# Substitutions in a minibinder against a FAS1-like dehydratase domain

The target was a FAS1-like dehydratase domain-containing protein from Actinomycetes.

Target sequence: MAEAEPAPVGAMGEPWELVVERGKIAEFAAAAQSDNAAYGGQQPVAPATFLTTAARWAPPGARVNVGFDRKRLLHGGQEYIFHGSIPSAGDVLIARERIAERYEKPGRRGGVMRFAVVVTEYRRPDGDLAAEARATFIETAKPA

Starting binder: MSEIVRVDAVLRGPARVKIDYLKRELTIIIKRKDGSEEIIRAPIKPGITEAKYSDDIIIVRVIKA

Structure prediction before any mutation:
């Protein structure tokens, strides 16, 4: 596919639904070799990094276009911010991405490093902001 | 494609989970009701890393997406 132009700061993707399912929690916990009782029962709590799986359920085109060269792309950081009650089995979260920040730094050998921060908001159906994810992407400077 | 970091730590309220892929560090910041914060740090490396959080054990498993 041809590359699209980088989305500007403030650009928003389309929302998508993340259903927090007991089975997804169990699979995530089993991969961590956990026997913690909090991940079992009728309404288990989602593990701390569970929202990592959310992008798998985004329909094509829902996500914002960072517009970096994939050959020079680094995932520099990831952050999850929980504002209150932790997502649990049975919850439906509406995810929506936005470009929160873009900035540049000079490369050490010339050229420009580009930075983009993508925020995903996870809202309950009543509009309550349950969680946020912040991803920092870095495009390394072009080789000289 | 980001690595998947799996953490076996049960969060019970407001918290922040920070993954630094460049420095290979996990930081969990838990805000307690009295306004204080508990901070847990663990390295991110392939395999299983255990770190103590209060009397719990945090398991960090790095899985490629």
């Amino acid at each position: 596919m041809a590359e699209a132009e980088p989305a500007p700061v403030g650009a928003m993707g389309e929302p998508w639904e993340l259903v927090v399912e007991r089975g997804k929690i169990a699979e995530f916990a089993a991969a961590a070799q956990s026997d913690n009782a909090a991940y079992g029962g009728q309404q288990p709590v989602a593990p701390a990094t569970f929202l990592t799986t959310a992008a798998r359920w985004a329909p094509p085109g829902a996500r914002v276009n960072v517009g970096f060269d994939r050959k020079r792309l680094l995932h520099g950081g990831q952050e999850y911010i929980f504002h209150g009650s932790i997502p649990s089995a049975g919850d439906v979260l509406i995810a929506r991405e936005r470009i929160a920040e873009r900035y540049e730094k000079p490369g050490r050998r010339g050229g420009v490093m580009r930075f983009a921060v993508v925020v995903t908001e996870y809202r309950r159906p009543d509009g309550d902001l349950a969680a946020e994810a912040r991803a920092t992407f870095i495009e390394t400077a072009k080789p000289a | 494609m980001s690595e998947i970091v799996r953490v076996d730590a049960v969060l019970r309220g407001p918290a922040r989970v920070k993954i630094d892929y460049l420095k290979r560090e996990l930081t969990i910041i838990i805000k307690r009701k009295d306004g204080s914060e508990e901070i847990i740090r663990a390295p991110i490396k392939p395999g299983i890393t255990e770190a103590k959080y209060s009397d719990d054990i945090i398991i960090v498993r790095v899985i490629k997406a």

All structures and binding effects described here, however plausible, were computed rather than measured.

## V5M and A15G

In the starting design, the first template, the binder's V5 hydrogen-bonded through its backbone to target T49, and its A15 paired backbone to backbone with target F82. Predicted binding was weaker for the mutant. G15 kept the pairing, but M5 lost its bond and only grazed target T49 and T52. That loss may have mattered, as may the flexibility that glycine brings to a strand.

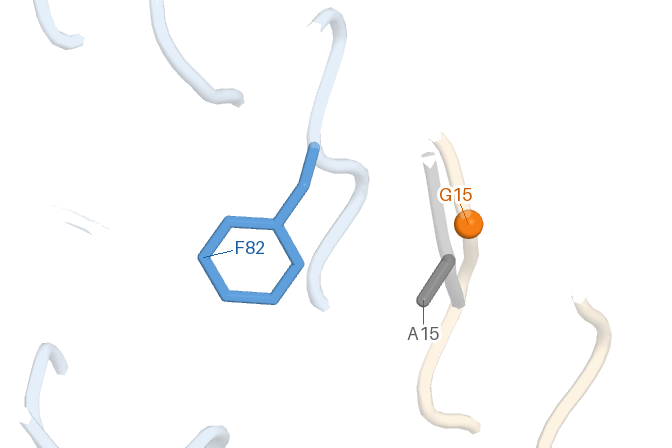
A15G beside target F82, with the old side chain in gray, the new in orange and target residues in blue. In every panel, a dashed line is a polar contact in that particular model; a bond that most other predictions lack is treated as absent in the text.

## V17K, L22T and R61M

The binder's V17 paired with and packed against target Y80, L22 rested on target G76, and R61 hydrogen-bonded to target A31 and Q33. Together these substitutions were expected to hurt badly. No reliable binding pose emerged. Placing a charged lysine in valine's largely nonpolar surroundings was one plausible cause.

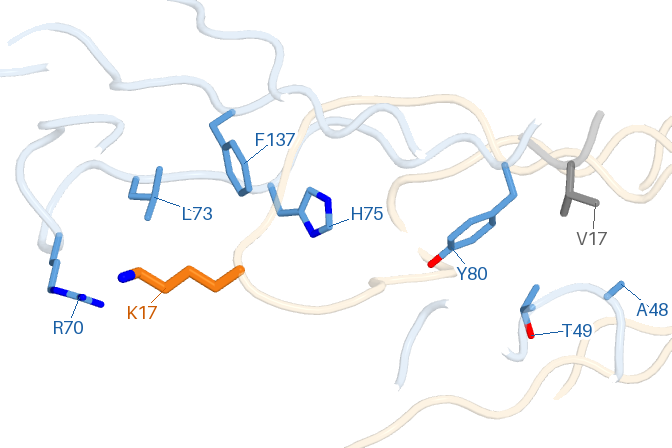
V17K laid onto the template's pose, near target A48, R70, H75 and Y80.

## V5F and V17A

This mutant replaced the binder valines that bonded to target T49 and packed on target Y80. It underperformed in silico. F5 lost the bond to T49, while A17 kept its backbone pairing without the side-chain packing. Alanine was probably too short to reach the tyrosine ring.

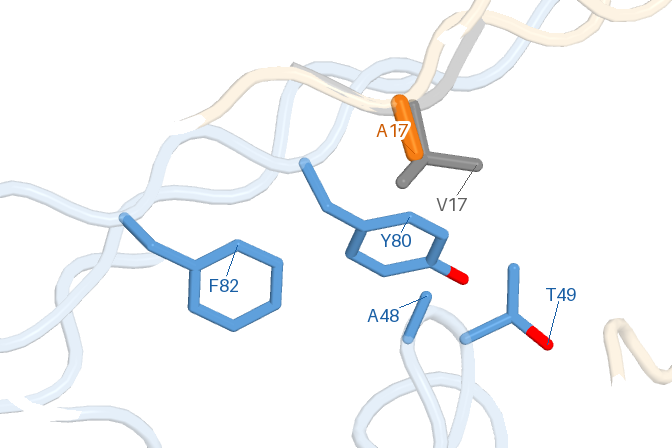
V17A with target A48, T49, Y80 and F82.

## D8P, K18E and I48F

The binder's D8 hydrogen-bonded to target S34 and Y39, K18 brushed target Q78 and E79, and I48 lay just within reach of target Q33. The mutant ranked far lower. Neither P8 nor F48 held a steady contact, and E18 sat against target E79. Lost hydrogen bonds and repulsion between like charges could both have contributed.

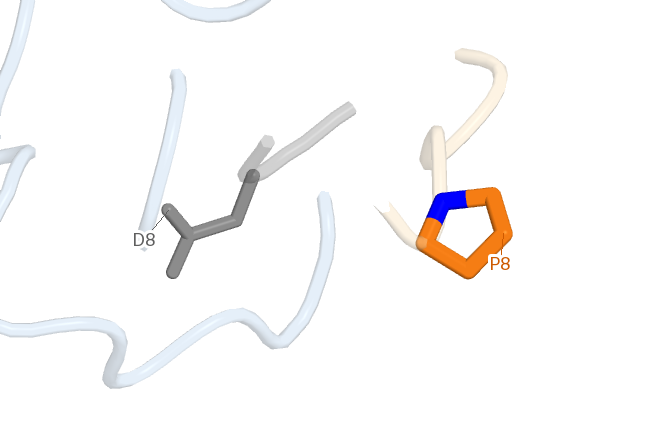
D8P with the old binder laid onto the new pose and no target residue near enough to draw.

## A15Q and R61Y

In the template, A15 paired with target F82, and R61 bonded to the backbone of target A31 and to Q33. Replacing both was predicted to diminish binding. Q15 preserved the pairing, while Y61 packed on target A32 and Q33 and bonded to the Q33 backbone. The bond to A31 disappeared, as did packing by binder V10, P14 and L22, so the cost may have been spread across the interface.

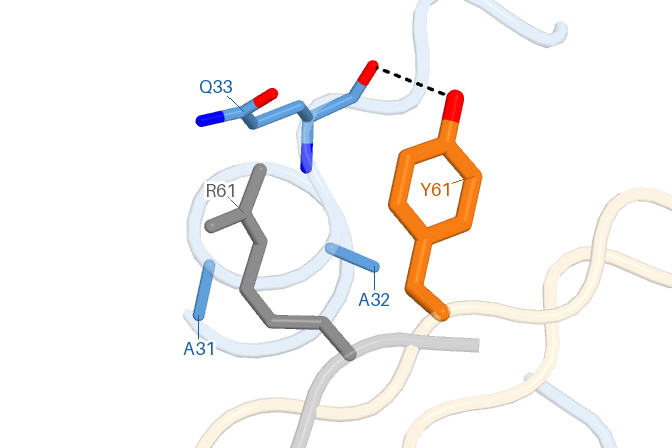
R61Y beside target A31, A32 and Q33.

## D8N, A15Y and V17K

These substitutions altered the binder's D8, which bonded to target S34 and Y39, and its A15 and V17, which paired with target F82 and Y80. Predicted binding was much weaker, and the mutant could not be placed on the target with confidence. A second such result with V17K strengthened the suspicion against that lysine, though it was never tested alone.

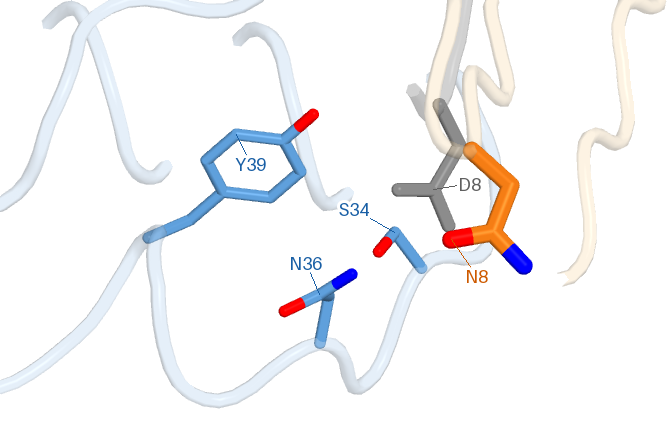
D8N laid onto the template's pose, near target S34, N36 and Y39.

## L11I and V17T

The binder's L11 packed on target A48, F82 and I86, and its V17 on target Y80. This mutant ranked lower. I11 no longer reached F82, and T17 retained only its backbone pairing. Threonine resembles valine in shape, but its hydroxyl may have suited the aromatic neighbor less well than a methyl group.

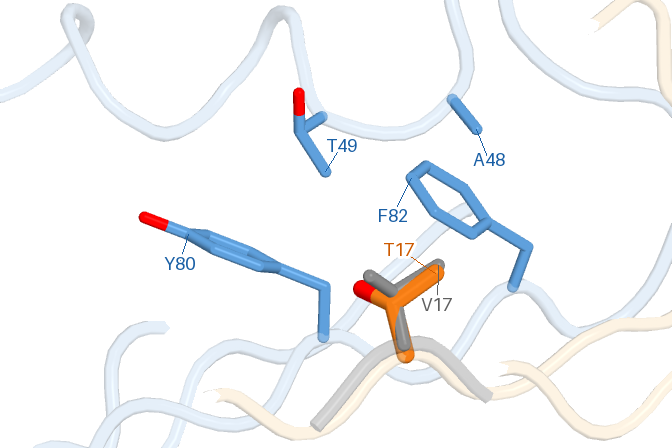
V17T with target A48, T49, Y80 and F82.

## L11I and R61V

Here L11, which touched target A48, F82 and I86, was replaced along with R61, which bonded to target A31 and Q33. Predicted binding was essentially unchanged, and the template stayed. I11 made only faint contact, and V61 traded hydrogen bonds for packing on target A32. Neither original side chain seemed indispensable, which pointed to V17T as the likelier liability in the previous mutant.

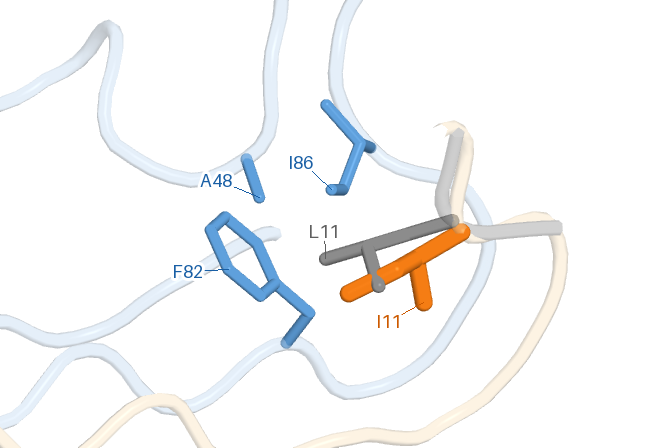
L11I beside target A48, F82 and I86.

## V7M, P14N and V17I

The template's V7 packed on target A48 and T49, P14 on target H83 and G84, and V17 on target Y80. The combination was expected to hurt. Yet M7 added a backbone bond to T49, N14 bonded to the G84 backbone, and I17 reached A48 as well as Y80. Losing the proline's packing and rigidity may have offset these gains, but the contacts gave no clear explanation.

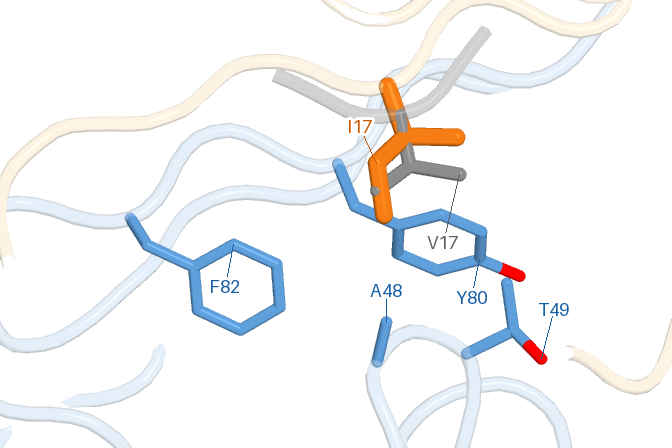
V17I with target A48, T49, Y80 and F82.

## R6W, A15W and L22S

The binder's R6 lay against target F28 and A31, A15 paired with target F82, and L22 touched target G76. The mutant underperformed the template in silico. W6 nevertheless spread across target F28, A29, A32, S34, Y39 and P47, and W15 packed on target A48 and F82. S22 scarcely reached G76, so the shortened loop residue or the bulk of the tryptophans may have outweighed the added packing.

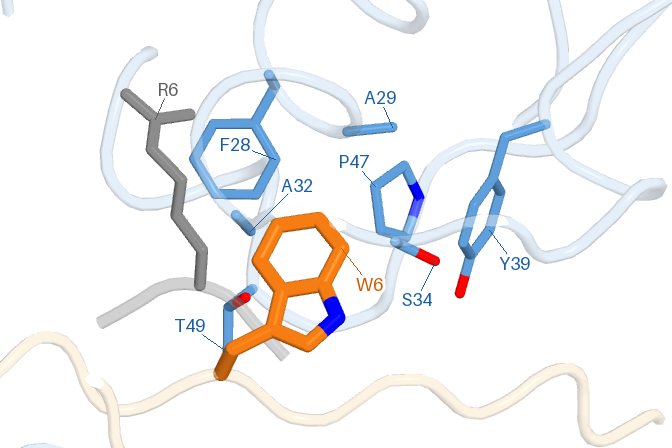
R6W among target F28, A29, A32, S34, Y39 and P47.

## R6F and A15F

Phenylalanine replaced both the binder's R6, on target F28 and A31, and its A15, paired with target F82. Predicted binding was stronger, and this mutant became the template. F6 packed on target F28, A29, A32, S34, Y39 and P47, while F15 added packing on target A48, F82 and I86.

The mostly nonpolar pocket around binder position 6 probably suited a ring better than a charged arginine. Tryptophan had touched the same residues, however, so the contrast could have come from ring size at either position or from keeping L22.

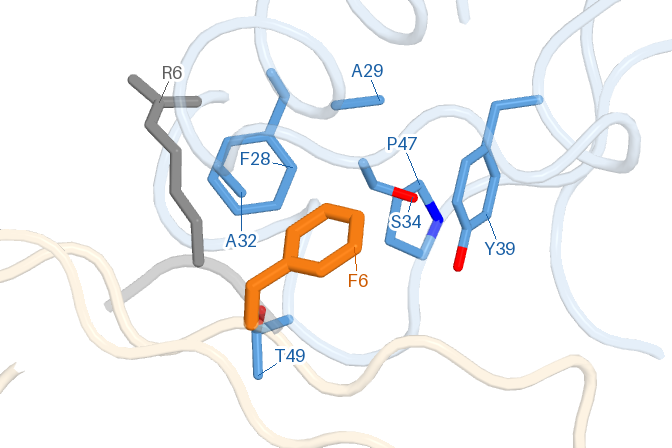
R6F among target F28, A29, A32, S34, Y39 and P47.

## M1G, K18R and I63F

In the new template, M1 had no stable target contact, K18 packed on target E79, and I63 touched target A32. These substitutions were predicted to boost binding, and all were carried forward. G1 stayed clear of the target, R18 formed a salt bridge with E79, and F63 covered target A31 as well as A32. Charge pairing and broader coverage of the helix were both plausible contributors.

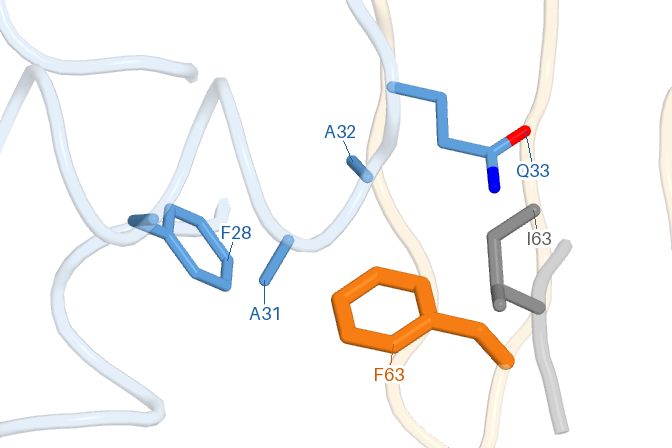
I63F beside target F28, A31, A32 and Q33.

## V5K, A9K and R61K

The binder's V5 and A9 made backbone hydrogen bonds to target T49 and Y39, respectively, while R61 packed on target A32 and bonded to the Q33 backbone. With lysine at each position, the design ranked much lower. K5 kept its bond and K61 bonded to the A32 and Q33 backbone, but K9 lost its bond to Y39, as did binder D8. Disruption around that tyrosine was a likely part of the cost.

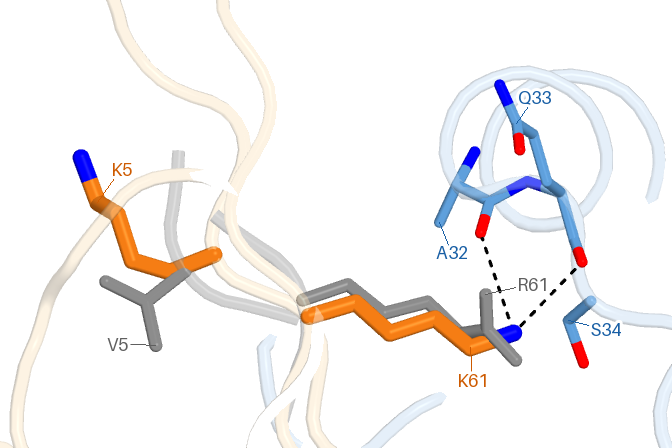
R61K and V5K, shown with target A32, Q33 and S34.

## F6K and V17P

The template's F6 filled the pocket between target F28 and Y39, and its V17 paired with target Y80. This pair of substitutions was expected to hurt severely. The prediction yielded no trustworthy pose. Lysine offered a charge in place of a ring, and proline lacks the amide hydrogen used in strand pairing, so either could have undone an anchor.

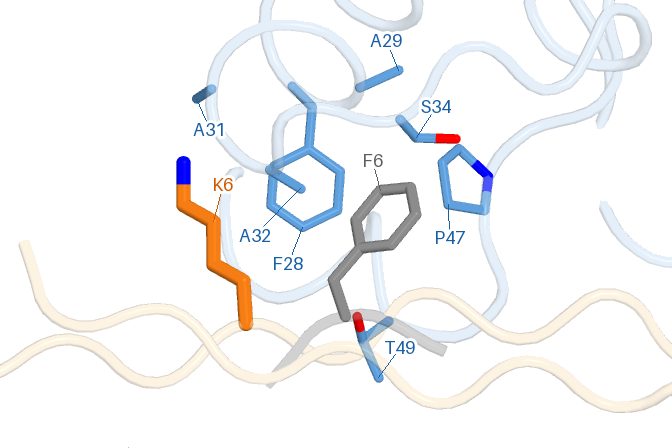
F6K laid onto the template's pose, near target F28, A29, A32 and P47.

## V5L, F15S and I30L

The binder's V5 bonded to target T49, F15 paired with target F82 and packed on it and A48, and I30 made no lasting contact. Predicted binding was weaker. L5 and S15 kept their backbone bonds, and L30 remained off the interface, but serine gave up the ring's packing. That loss may have contributed, as may subtler changes to the binder's strands.

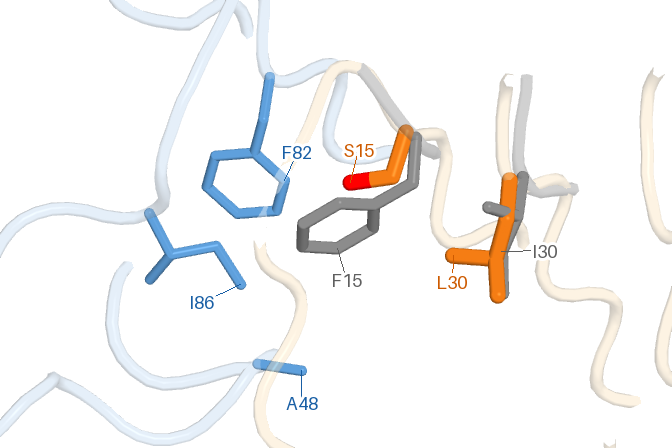
F15S and I30L, shown with target A48, F82 and I86.

## T27I and V62P

Neither T27 nor V62 of the binder touched the target consistently. The mutant ranked below the template. The new residues also stayed off the interface, so contacts did not explain the result. Proline may have distorted the strand carrying binder R61 and F63.

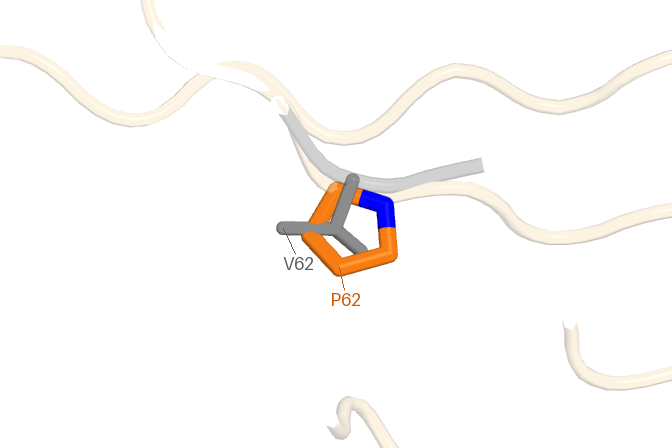
V62P, with no target residue near enough to draw.

## F15K and L22M

The binder's F15 packed on target A48 and F82, and its L22 on target G76 and I138. The mutant outperformed the template in silico, and both substitutions were kept. K15 retained only the backbone pairing with F82, while M22 extended to target L74 and binder V17 regained its packing on target Y80. A ring at position 15 thus appeared dispensable. Methionine's longer reach may have helped, although the two substitutions were not separated.

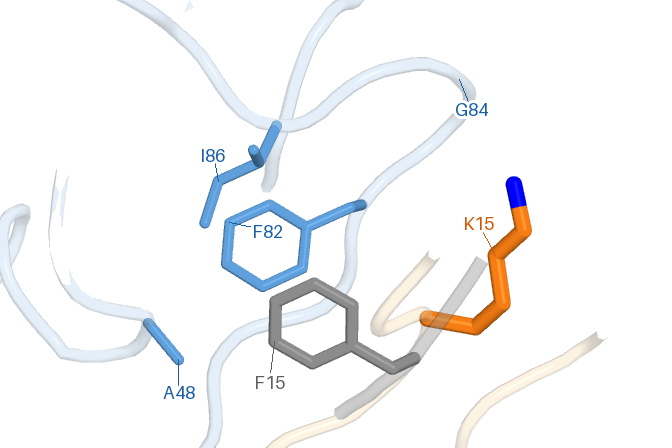
F15K beside target A48, F82, G84 and I86.

## The resulting design

The F15K and L22M mutant was the best overall, ranking far above the starting binder with a confidently predicted interface. It carried M1G, R6F, A15K, K18R, L22M and I63F.

Final binder: GSEIVFVDAVLRGPKRVRIDYMKRELTIIIKRKDGSEEIIRAPIKPGITEAKYSDDIIIVRVFKA

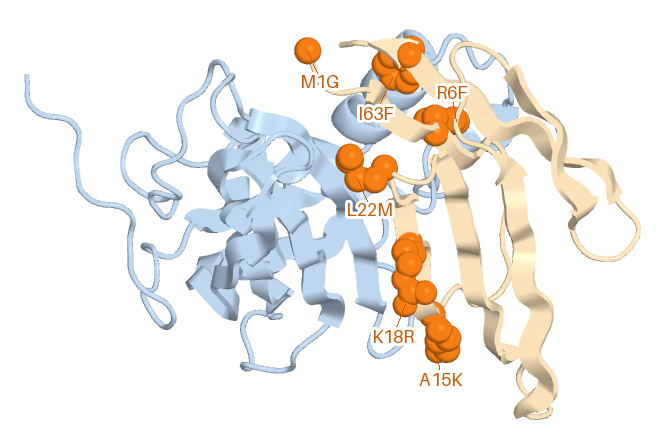
The final complex, with the target in pale blue, the binder in pale orange and the changed side chains as orange spheres.

## What the predictions favored

The predictions favored a binder that extended the target's sheet, with binder positions 15, 17, 19 and 21 pairing with the backbone of target F82, Y80, Q78 and G76. Valine suited position 17, since every mutant that replaced it ranked lower, albeit always alongside other substitutions. Position 15 accepted both phenylalanine and lysine. Arginines at 16 and 18 complemented target E79, and methionine at 22 reached the nonpolar target residues L74 and I138.

On the target's helical side, the preferred design placed phenylalanine at binder position 6 in the pocket between target F28 and Y39, and another at 63 over target A31 and A32. It retained V5 by target T49, along with D8 and A9, which hydrogen-bonded to target Y39.

The predictions argued against lysine at binder position 17, an acid facing target E79, loss of the ring at position 6 or the bonds to target Y39, and proline within the strands. Because substitutions always came in combination, each preference remained an inference, and additional contacts alone did not ensure stronger predicted binding.